The target was a DUF3224 domain-containing protein from the Terrabacteria group.

Target sequence: MTTTHATGTVASTSWEEAEYSEAEGHAKLTQAHVTNRYQGEIEGDGTLEYLMAYENDEHATFIGMERITGRLGGRSGSFVLQHHGTYHDGIVTGAWSVVSGSGRGELLQLSGAGGYRWEGRADGTMPFTLDYSLDEPA

Starting binder sequence: NEEIKKMLKKLMDSLNRQGSSKDASGSFIVQNLMAVQWLLSQISVGSEKSKKLKKEIEDLLEKIMKSKDKKEKVKLLKEIIEKMLEILDNQ

Folding the sequences together gives this model.
Amino acid sequence: MTTTHATGTVASTSWEEAEYSEAEGHAKLTQAHVTNRYQGEIEGDGTLEYLMAYENDEHATFIGMERITGRLGGRSGSFVLQHHGTYHDGIVTGAWSVVSGSGRGELLQLSGAGGYRWEGRADGTMPFTLDYSLDEPA
Amino acid sequence: NEEIKKMLKKLMDSLNRQGSSKDASGSFIVQNLMAVQWLLSQISVGSEKSKKLKKEIEDLLEKIMKSKDKKEKVKLLKEIIEKMLEILDNQ
Repeated sequence: MTTTHATGTVASTSWEEAEYSEAEGHAKLTQAHVTNRYQGEIEGDGTLEYLMAYENDEHATFIGMERITGRLGGRSGSFVLQHHGTYHDGIVTGAWSVVSGSGRGELLQLSGAGGYRWEGRADGTMPFTLDYSLDEPA
Repeated sequence: NEEIKKMLKKLMDSLNRQGSSKDASGSFIVQNLMAVQWLLSQISVGSEKSKKLKKEIEDLLEKIMKSKDKKEKVKLLKEIIEKMLEILDNQ
């Protein structure tokens, strides 16, 4: 079992958000449809659905599912990342893991976990990590 | 440049539809700010006019970072996108 450390950046290329639960005095719940562009040791595009829960306009918790299509460490295919994290006073912090059985192409046996954090980088990118493994028969 | 223009126009459409002050979230604004910053980093500037516009964009970005008014942030993002499109139209 060999774990490979992948790094890079992600930029969101679109974000469309709509409230799906309207209740005065309760946390606002939204769904966001997001597209991402990955550069670095992940190269490709992601389509992501977040469910957002806002304590207030500056504090939210989210979960999501993202399909990434492209390359990981030079291997072509696709996979799904499960996200969870927070938005807190302009800072985004997230963790993600590869959904079991989601790998396709050269990524069939993919497993892994990592995360991301954005603290106001001026180039509009968010650095990420993914520590991953491919369990292939010898 | 044409792909960057397309992305900028899509962001403008999103800001026009979803940026009304009552419904805009902080995360929506931050996400749009990140997208604008990334697209700005993809634009090369060479002419003196483009360099001036880029400086104006940087000043507007500083205003966004200091603002606590979501309506103002959305307005400033739209102004930035307009100036970015102007840079691209003059290259």

All structures and binding outcomes here were predicted from computer models, and none was measured.

## Candidate 1: E3->D

In the binder's first helix, E3 formed a salt bridge with target R37. Swapping it for aspartate left predicted binding unchanged. The shorter side chain had no lasting partner, suggesting that the bridge contributed little. The starting design remained the running best.

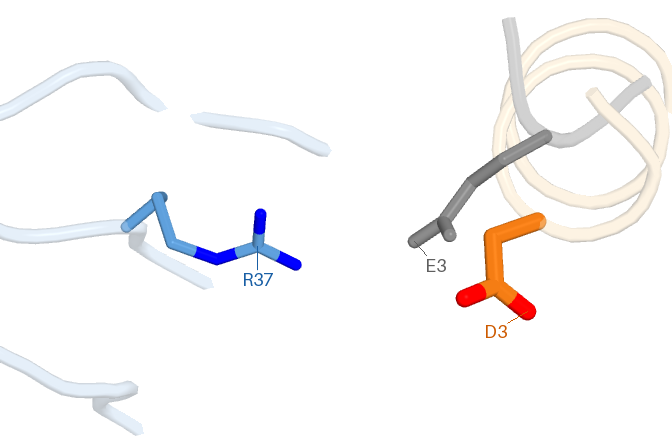
E3->D near target R37, with the old side chain gray, the new one orange and target residues blue. These views use one predicted model apiece and draw its polar contacts as dashes; only those that persist from model to model count as bonds in the text.

## Candidate 2: A35->I

A35, in the binder's second helix, only grazed target S12. With isoleucine there, the candidate was a better predicted binder and became the running best. I35 lay along the target strand from S12 to W15, probably covering surface that alanine's methyl group could not reach.

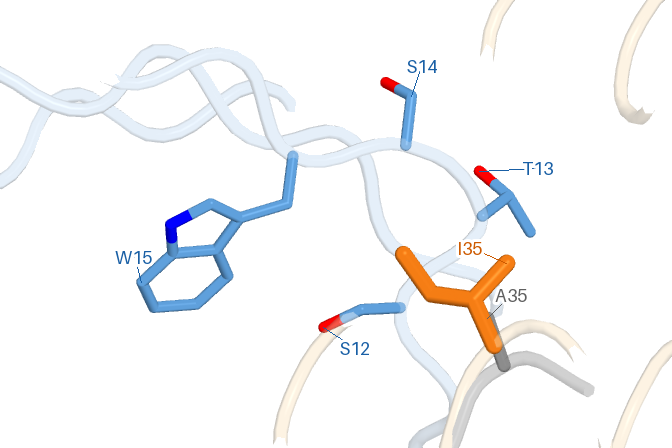
A35->I beside target S12, T13, S14 and W15.

## Candidate 3: S25->H

The binder's loop residue S25 rested against target Y54 and hydrogen-bonded to it. Histidine made no difference to predicted affinity and was not kept. It touched target Y54 and K28 but directed its hydrogen bond to K28, apparently an even exchange.

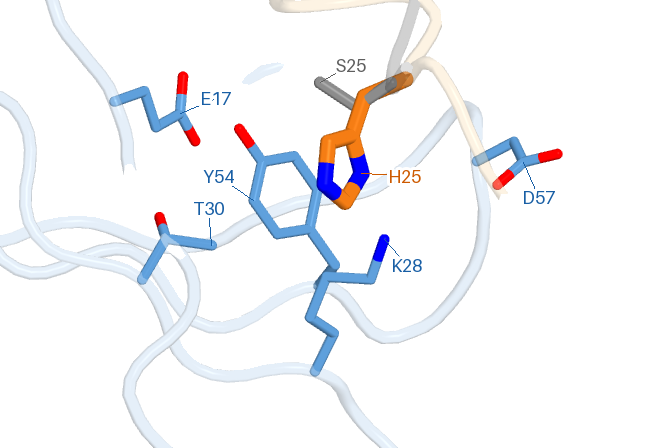
S25->H near target K28 and Y54.

## Candidate 4: G26->P

At the start of the second helix, G26 made backbone hydrogen bonds to target D57 and Y87. Proline improved predicted binding and was carried forward. Those bonds disappeared, but its ring nestled against target Y54, D57 and Y87, while binder S27 gained a hydrogen bond to Y54. Proline suits a helix's first turn, and its rigidity and nonpolar surface probably outweighed the loss.

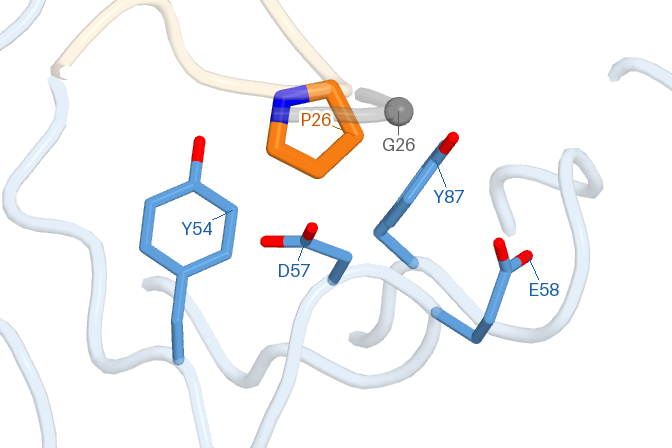
G26->P among target Y54, D57 and Y87.

## Candidate 5: W38->T

Farther along that helix, W38 spanned target A11, T13, R37 and G124. The threonine candidate was expected to be a weaker binder and was dropped. T38 hydrogen-bonded to the target backbone at D123 and G124, which seemed a poor substitute for the broad indole ring.

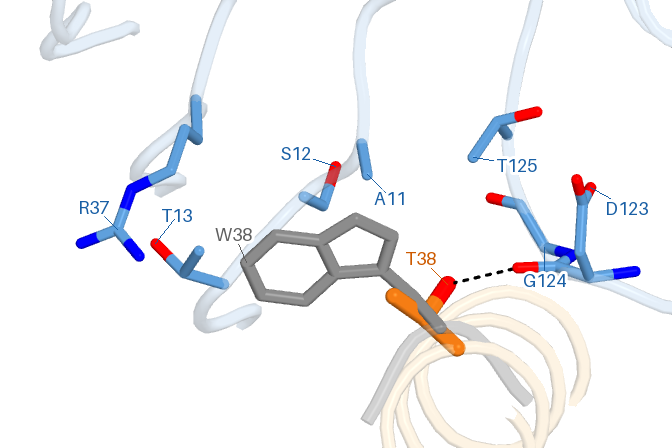
W38->T near target A11, T13, R37, D123 and G124.

## Candidate 6: S25->K

In the running best, S25 touched target Y54 and hydrogen-bonded to both Y54 and E17. Predicted affinity was far lower with lysine, so serine stayed. K25 found a salt bridge with target E19 but gave up serine's contacts and put a positive charge near target K28. Binder P26 also left target Y54. Since histidine had been tolerated, repulsion and the loss of Y54 were likelier causes than size alone.

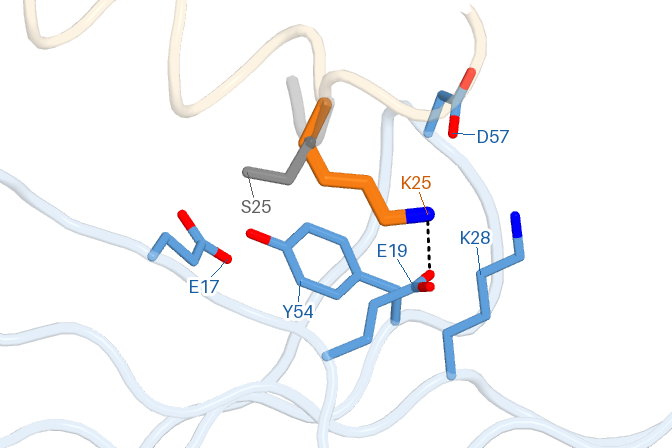
S25->K near target E17, E19, K28 and Y54.

## Candidate 7: M34->I

M34, midway along the second helix, lay against target W118 and G124. Isoleucine gave a poorer predicted binder and was set aside. It kept both partners, but binder S25, V30 and Q37 lost contact with target Y54, W118 and A122, respectively. Branching close to the backbone may have disturbed how the helix sat.

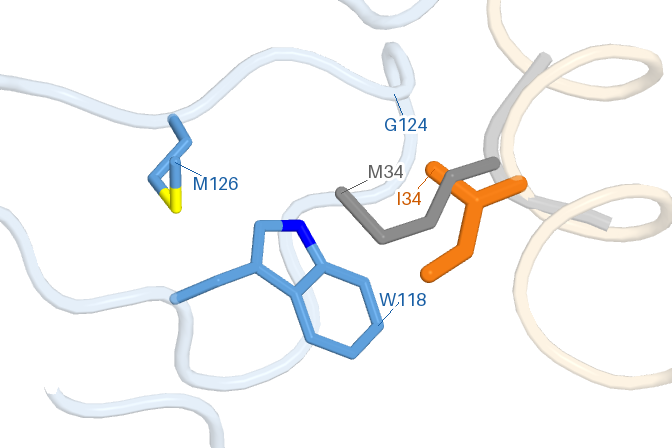
M34->I beside target W118 and G124.

## Candidate 8: N32->K

The binder's N32, also in the second helix, hydrogen-bonded to the backbone of target W15. Lysine reduced predicted binding and was not retained. It preserved that bond and added a salt bridge to target E16, but binder Q18 and F28 lost hydrogen bonds to target E16 and E17. The new pair may have cost more nearby than it supplied.

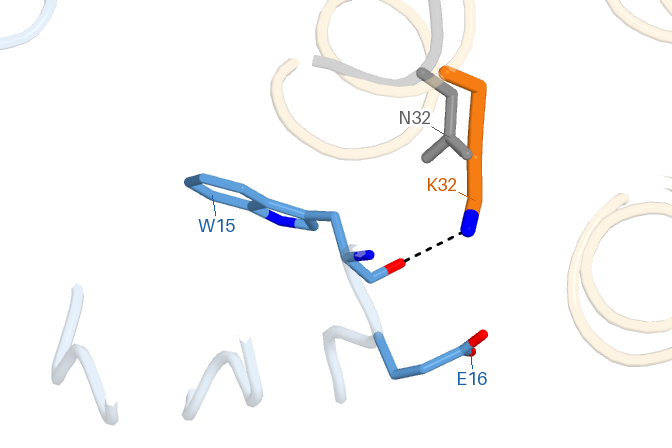
N32->K beside target W15 and E16.

## Candidate 9: M34->D

This swap replaced the methionine touching target W118 and G124 with aspartate. Predicted affinity was lower, and the running best stood. D34 kept both contacts and hydrogen-bonded to W118, while binder Q37 and W38 slipped from target A122 and R37. A short carboxylate probably paid too much for shedding water here.

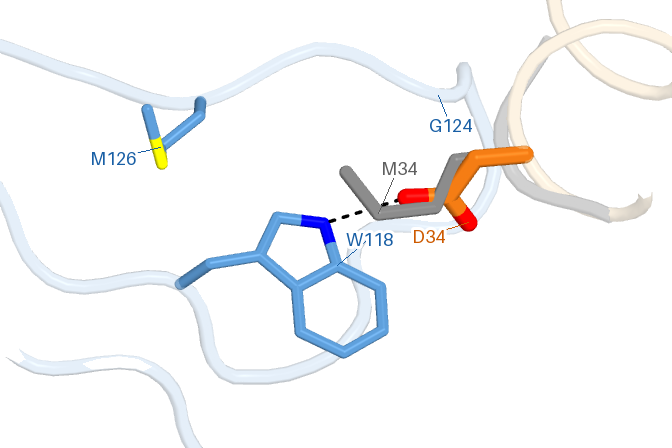
M34->D beside target W118 and G124.

## Candidate 10: S27->I

Early in the second helix, S27 touched target Y54 and hydrogen-bonded to it. The isoleucine candidate was a poorer predicted binder and went no further. I27 reached target W15, M52, Y54 and Y87, but the Y54 bond vanished, as did those from binder Q18 and F28 to target E16 and E17. Its stiff, branched shape may have fitted this hydrophobic patch awkwardly.

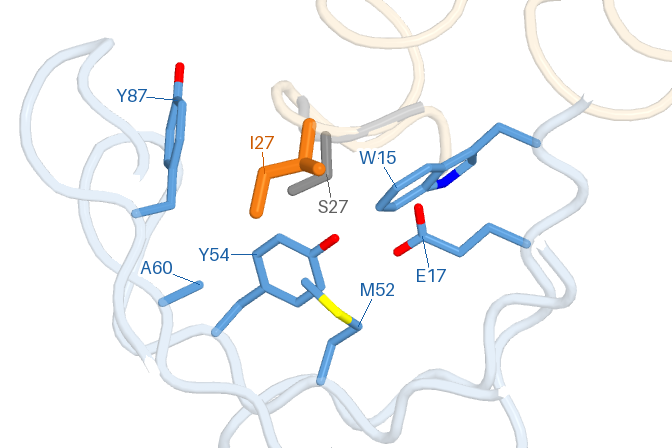
S27->I among target W15, M52, Y54 and Y87.

## Candidate 11: M34->R

Here arginine replaced M34, the neighbor of target W118 and G124. The candidate was expected to be a stronger binder and became the running best. R34 stayed against W118 and hydrogen-bonded to target S12 and the backbone of V10 and G124. Unlike isoleucine or aspartate, it offered a long, flexible stem with hydrogen-bond donors at the tip, a likely match for an aromatic surface bordered by polar groups.

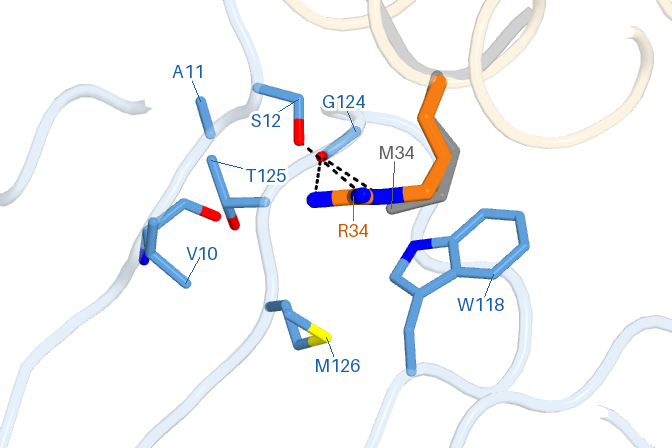
M34->R near target V10, S12, W118 and G124.

## Candidate 12: V30->L

V30, in the second helix, sat against target Y87 and W118. Predicted binding was unchanged with leucine, so valine stayed. L30 additionally reached target G90, while binder R34 lost its bond to target S12, and the two effects may have canceled.

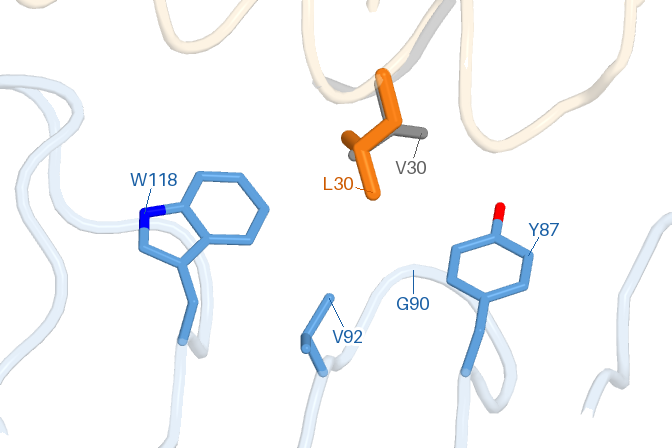
V30->L near target Y87, G90 and W118.

## Candidate 13: M84->S

M84, in the binder's fourth helix, had no persistent contact with the target. Serine left predicted affinity about level and was not adopted. It too stayed clear of the target, and scattered contact changes elsewhere apparently balanced out.

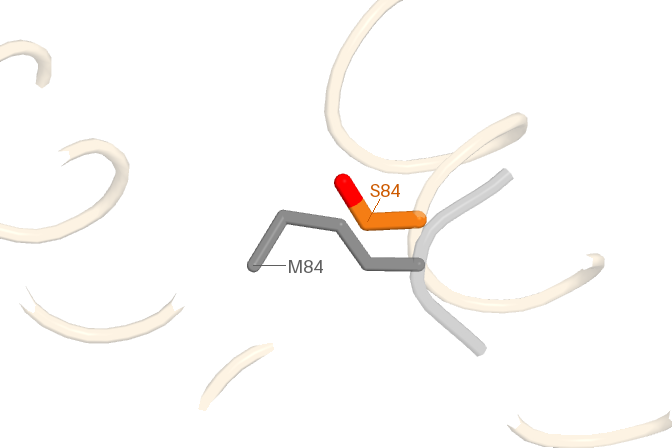
M84->S, with no target residue near enough to be drawn.

## Candidate 14: S14->H

The binder's S14, in its first helix, hydrogen-bonded to target E16. Histidine lowered predicted affinity and was discarded. The ring touched E16 without bonding to it, suggesting that the small hydroxyl served this carboxylate better.

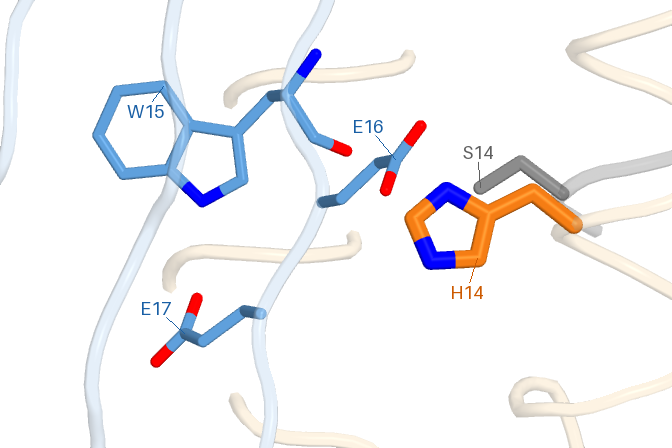
Binder S14->H beside target E16.

## Candidate 15: Q37->I

From the second helix, Q37 leaned on A122 in a target loop. With isoleucine, predicted binding was reduced, so glutamine stayed. I37 met target D123 instead, and binder W38 lost touch with target R37. A purely nonpolar side chain was probably ill suited to the acidic loop.

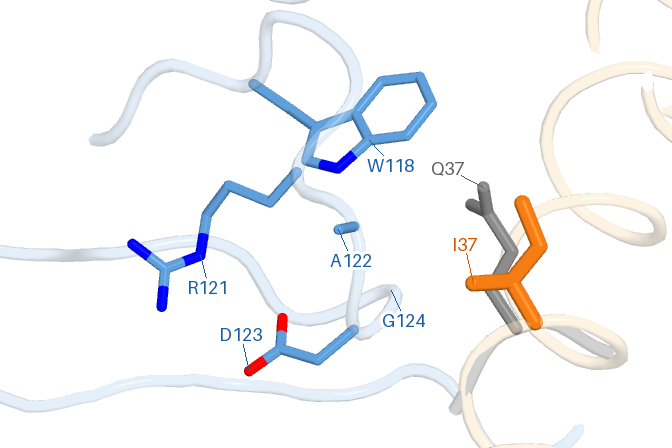
Q37->I near target A122 and D123.

## Candidate 16: S27->M

This swap exchanged S27, which touched and hydrogen-bonded to target Y54, for methionine. Predicted affinity was higher, making this the running best. M27 reached target W15, M52, Y54 and Y87, as isoleucine had, but also F62 and V92, and binder F28 settled against target W15 and E17. The longer, unbranched chain probably filled the pocket well enough to repay the hydrogen bonds lost at binder positions 27 and 32.

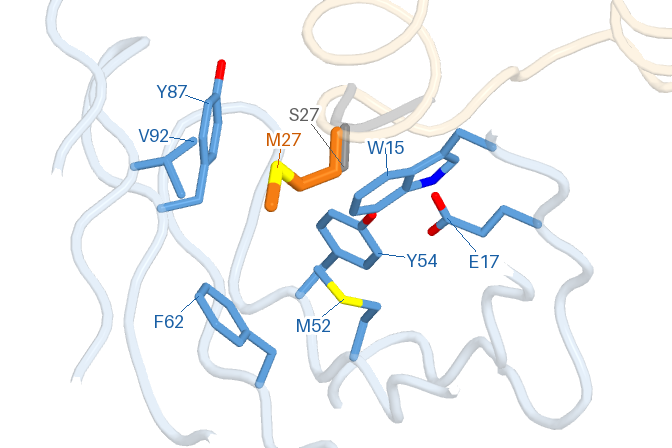
S27->M among target W15, M52, Y54, F62, Y87 and V92.

## Candidate 17: D23->N

The binder's loop residue D23 only brushed target K28. Asparagine had no clear effect on predicted binding and was not kept. N23 made a backbone hydrogen bond to K28, and the negative charge seemed dispensable.

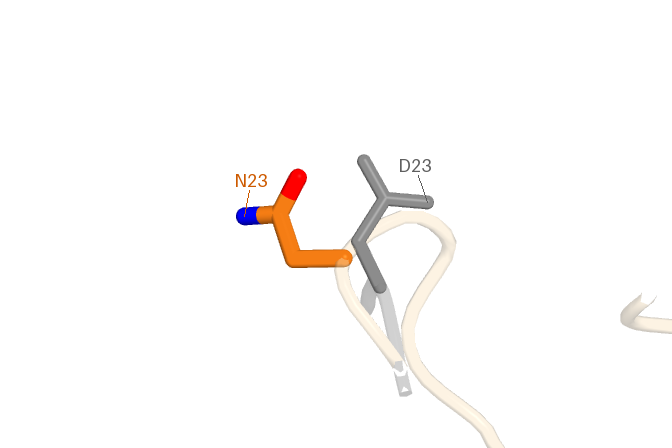
D23->N, with no target residue close enough to be drawn.

## Candidate 18: P26->Q

P26 sat against target Y54, D57 and Y87. The glutamine candidate was expected to be a weaker binder, and proline stayed. Q26 hydrogen-bonded to target E58 but left Y54, while binder M27 withdrew from target F62, and binder S14 and F28 lost hydrogen bonds. As with glycine, the helix may have been less firmly seated without proline's ring.

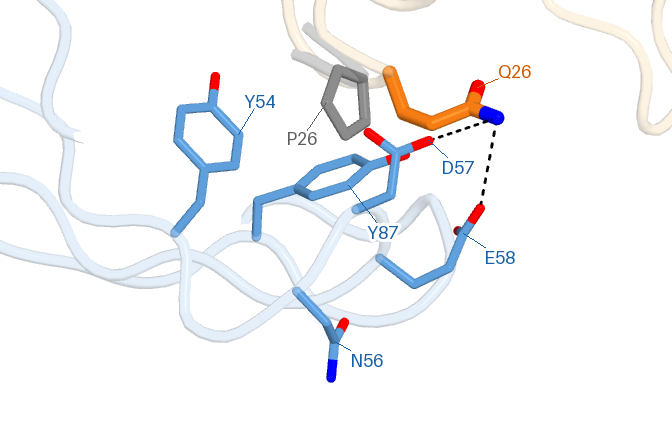
P26->Q near target Y54, D57, E58 and Y87.

## What the target wants

The best design carried G26->P + S27->M + M34->R + A35->I and was a far better predicted binder than the starting design.

Final binder sequence: NEEIKKMLKKLMDSLNRQGSSKDASPMFIVQNLRIVQWLLSQISVGSEKSKKLKKEIEDLLEKIMKSKDKKEKVKLLKEIIEKMLEILDNQ

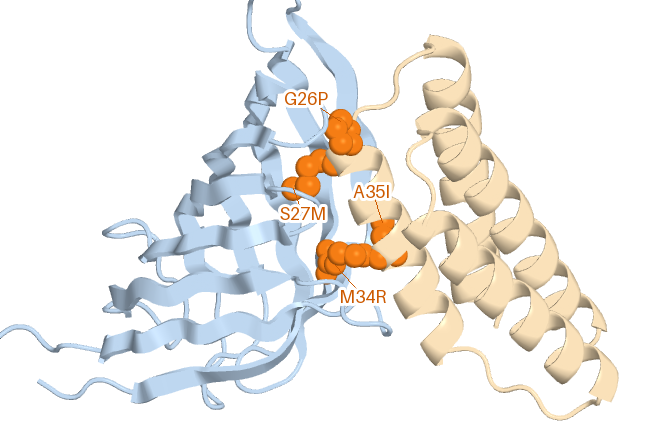
The final complex, with the target pale blue, the binder pale orange and the side chains that differed from the start as orange spheres.

The predictions favored an interface carried by the binder's second helix. At its start, they preferred a rigid proline at 26 against target Y54 and Y87, and a long, flexible hydrophobic residue at 27 reaching target F62 and V92. Either valine or leucine served at 30. Farther along, they favored arginine at 34, lying on target W118 and bonding to nearby polar groups, isoleucine at 35 along the target's S12 strand, and a broad aromatic ring at 38. Polar residues were preferred at 14, 32 and 37, in the form of serine, asparagine and glutamine.

The predictions argued most strongly against lysine at binder position 25, close to target K28. They also disfavored isoleucine at 27, 34 or 37, aspartate at 34, and a small side chain at 38. A new salt bridge or hydrogen bond was not enough to raise predicted affinity when it came at the expense of surrounding contacts.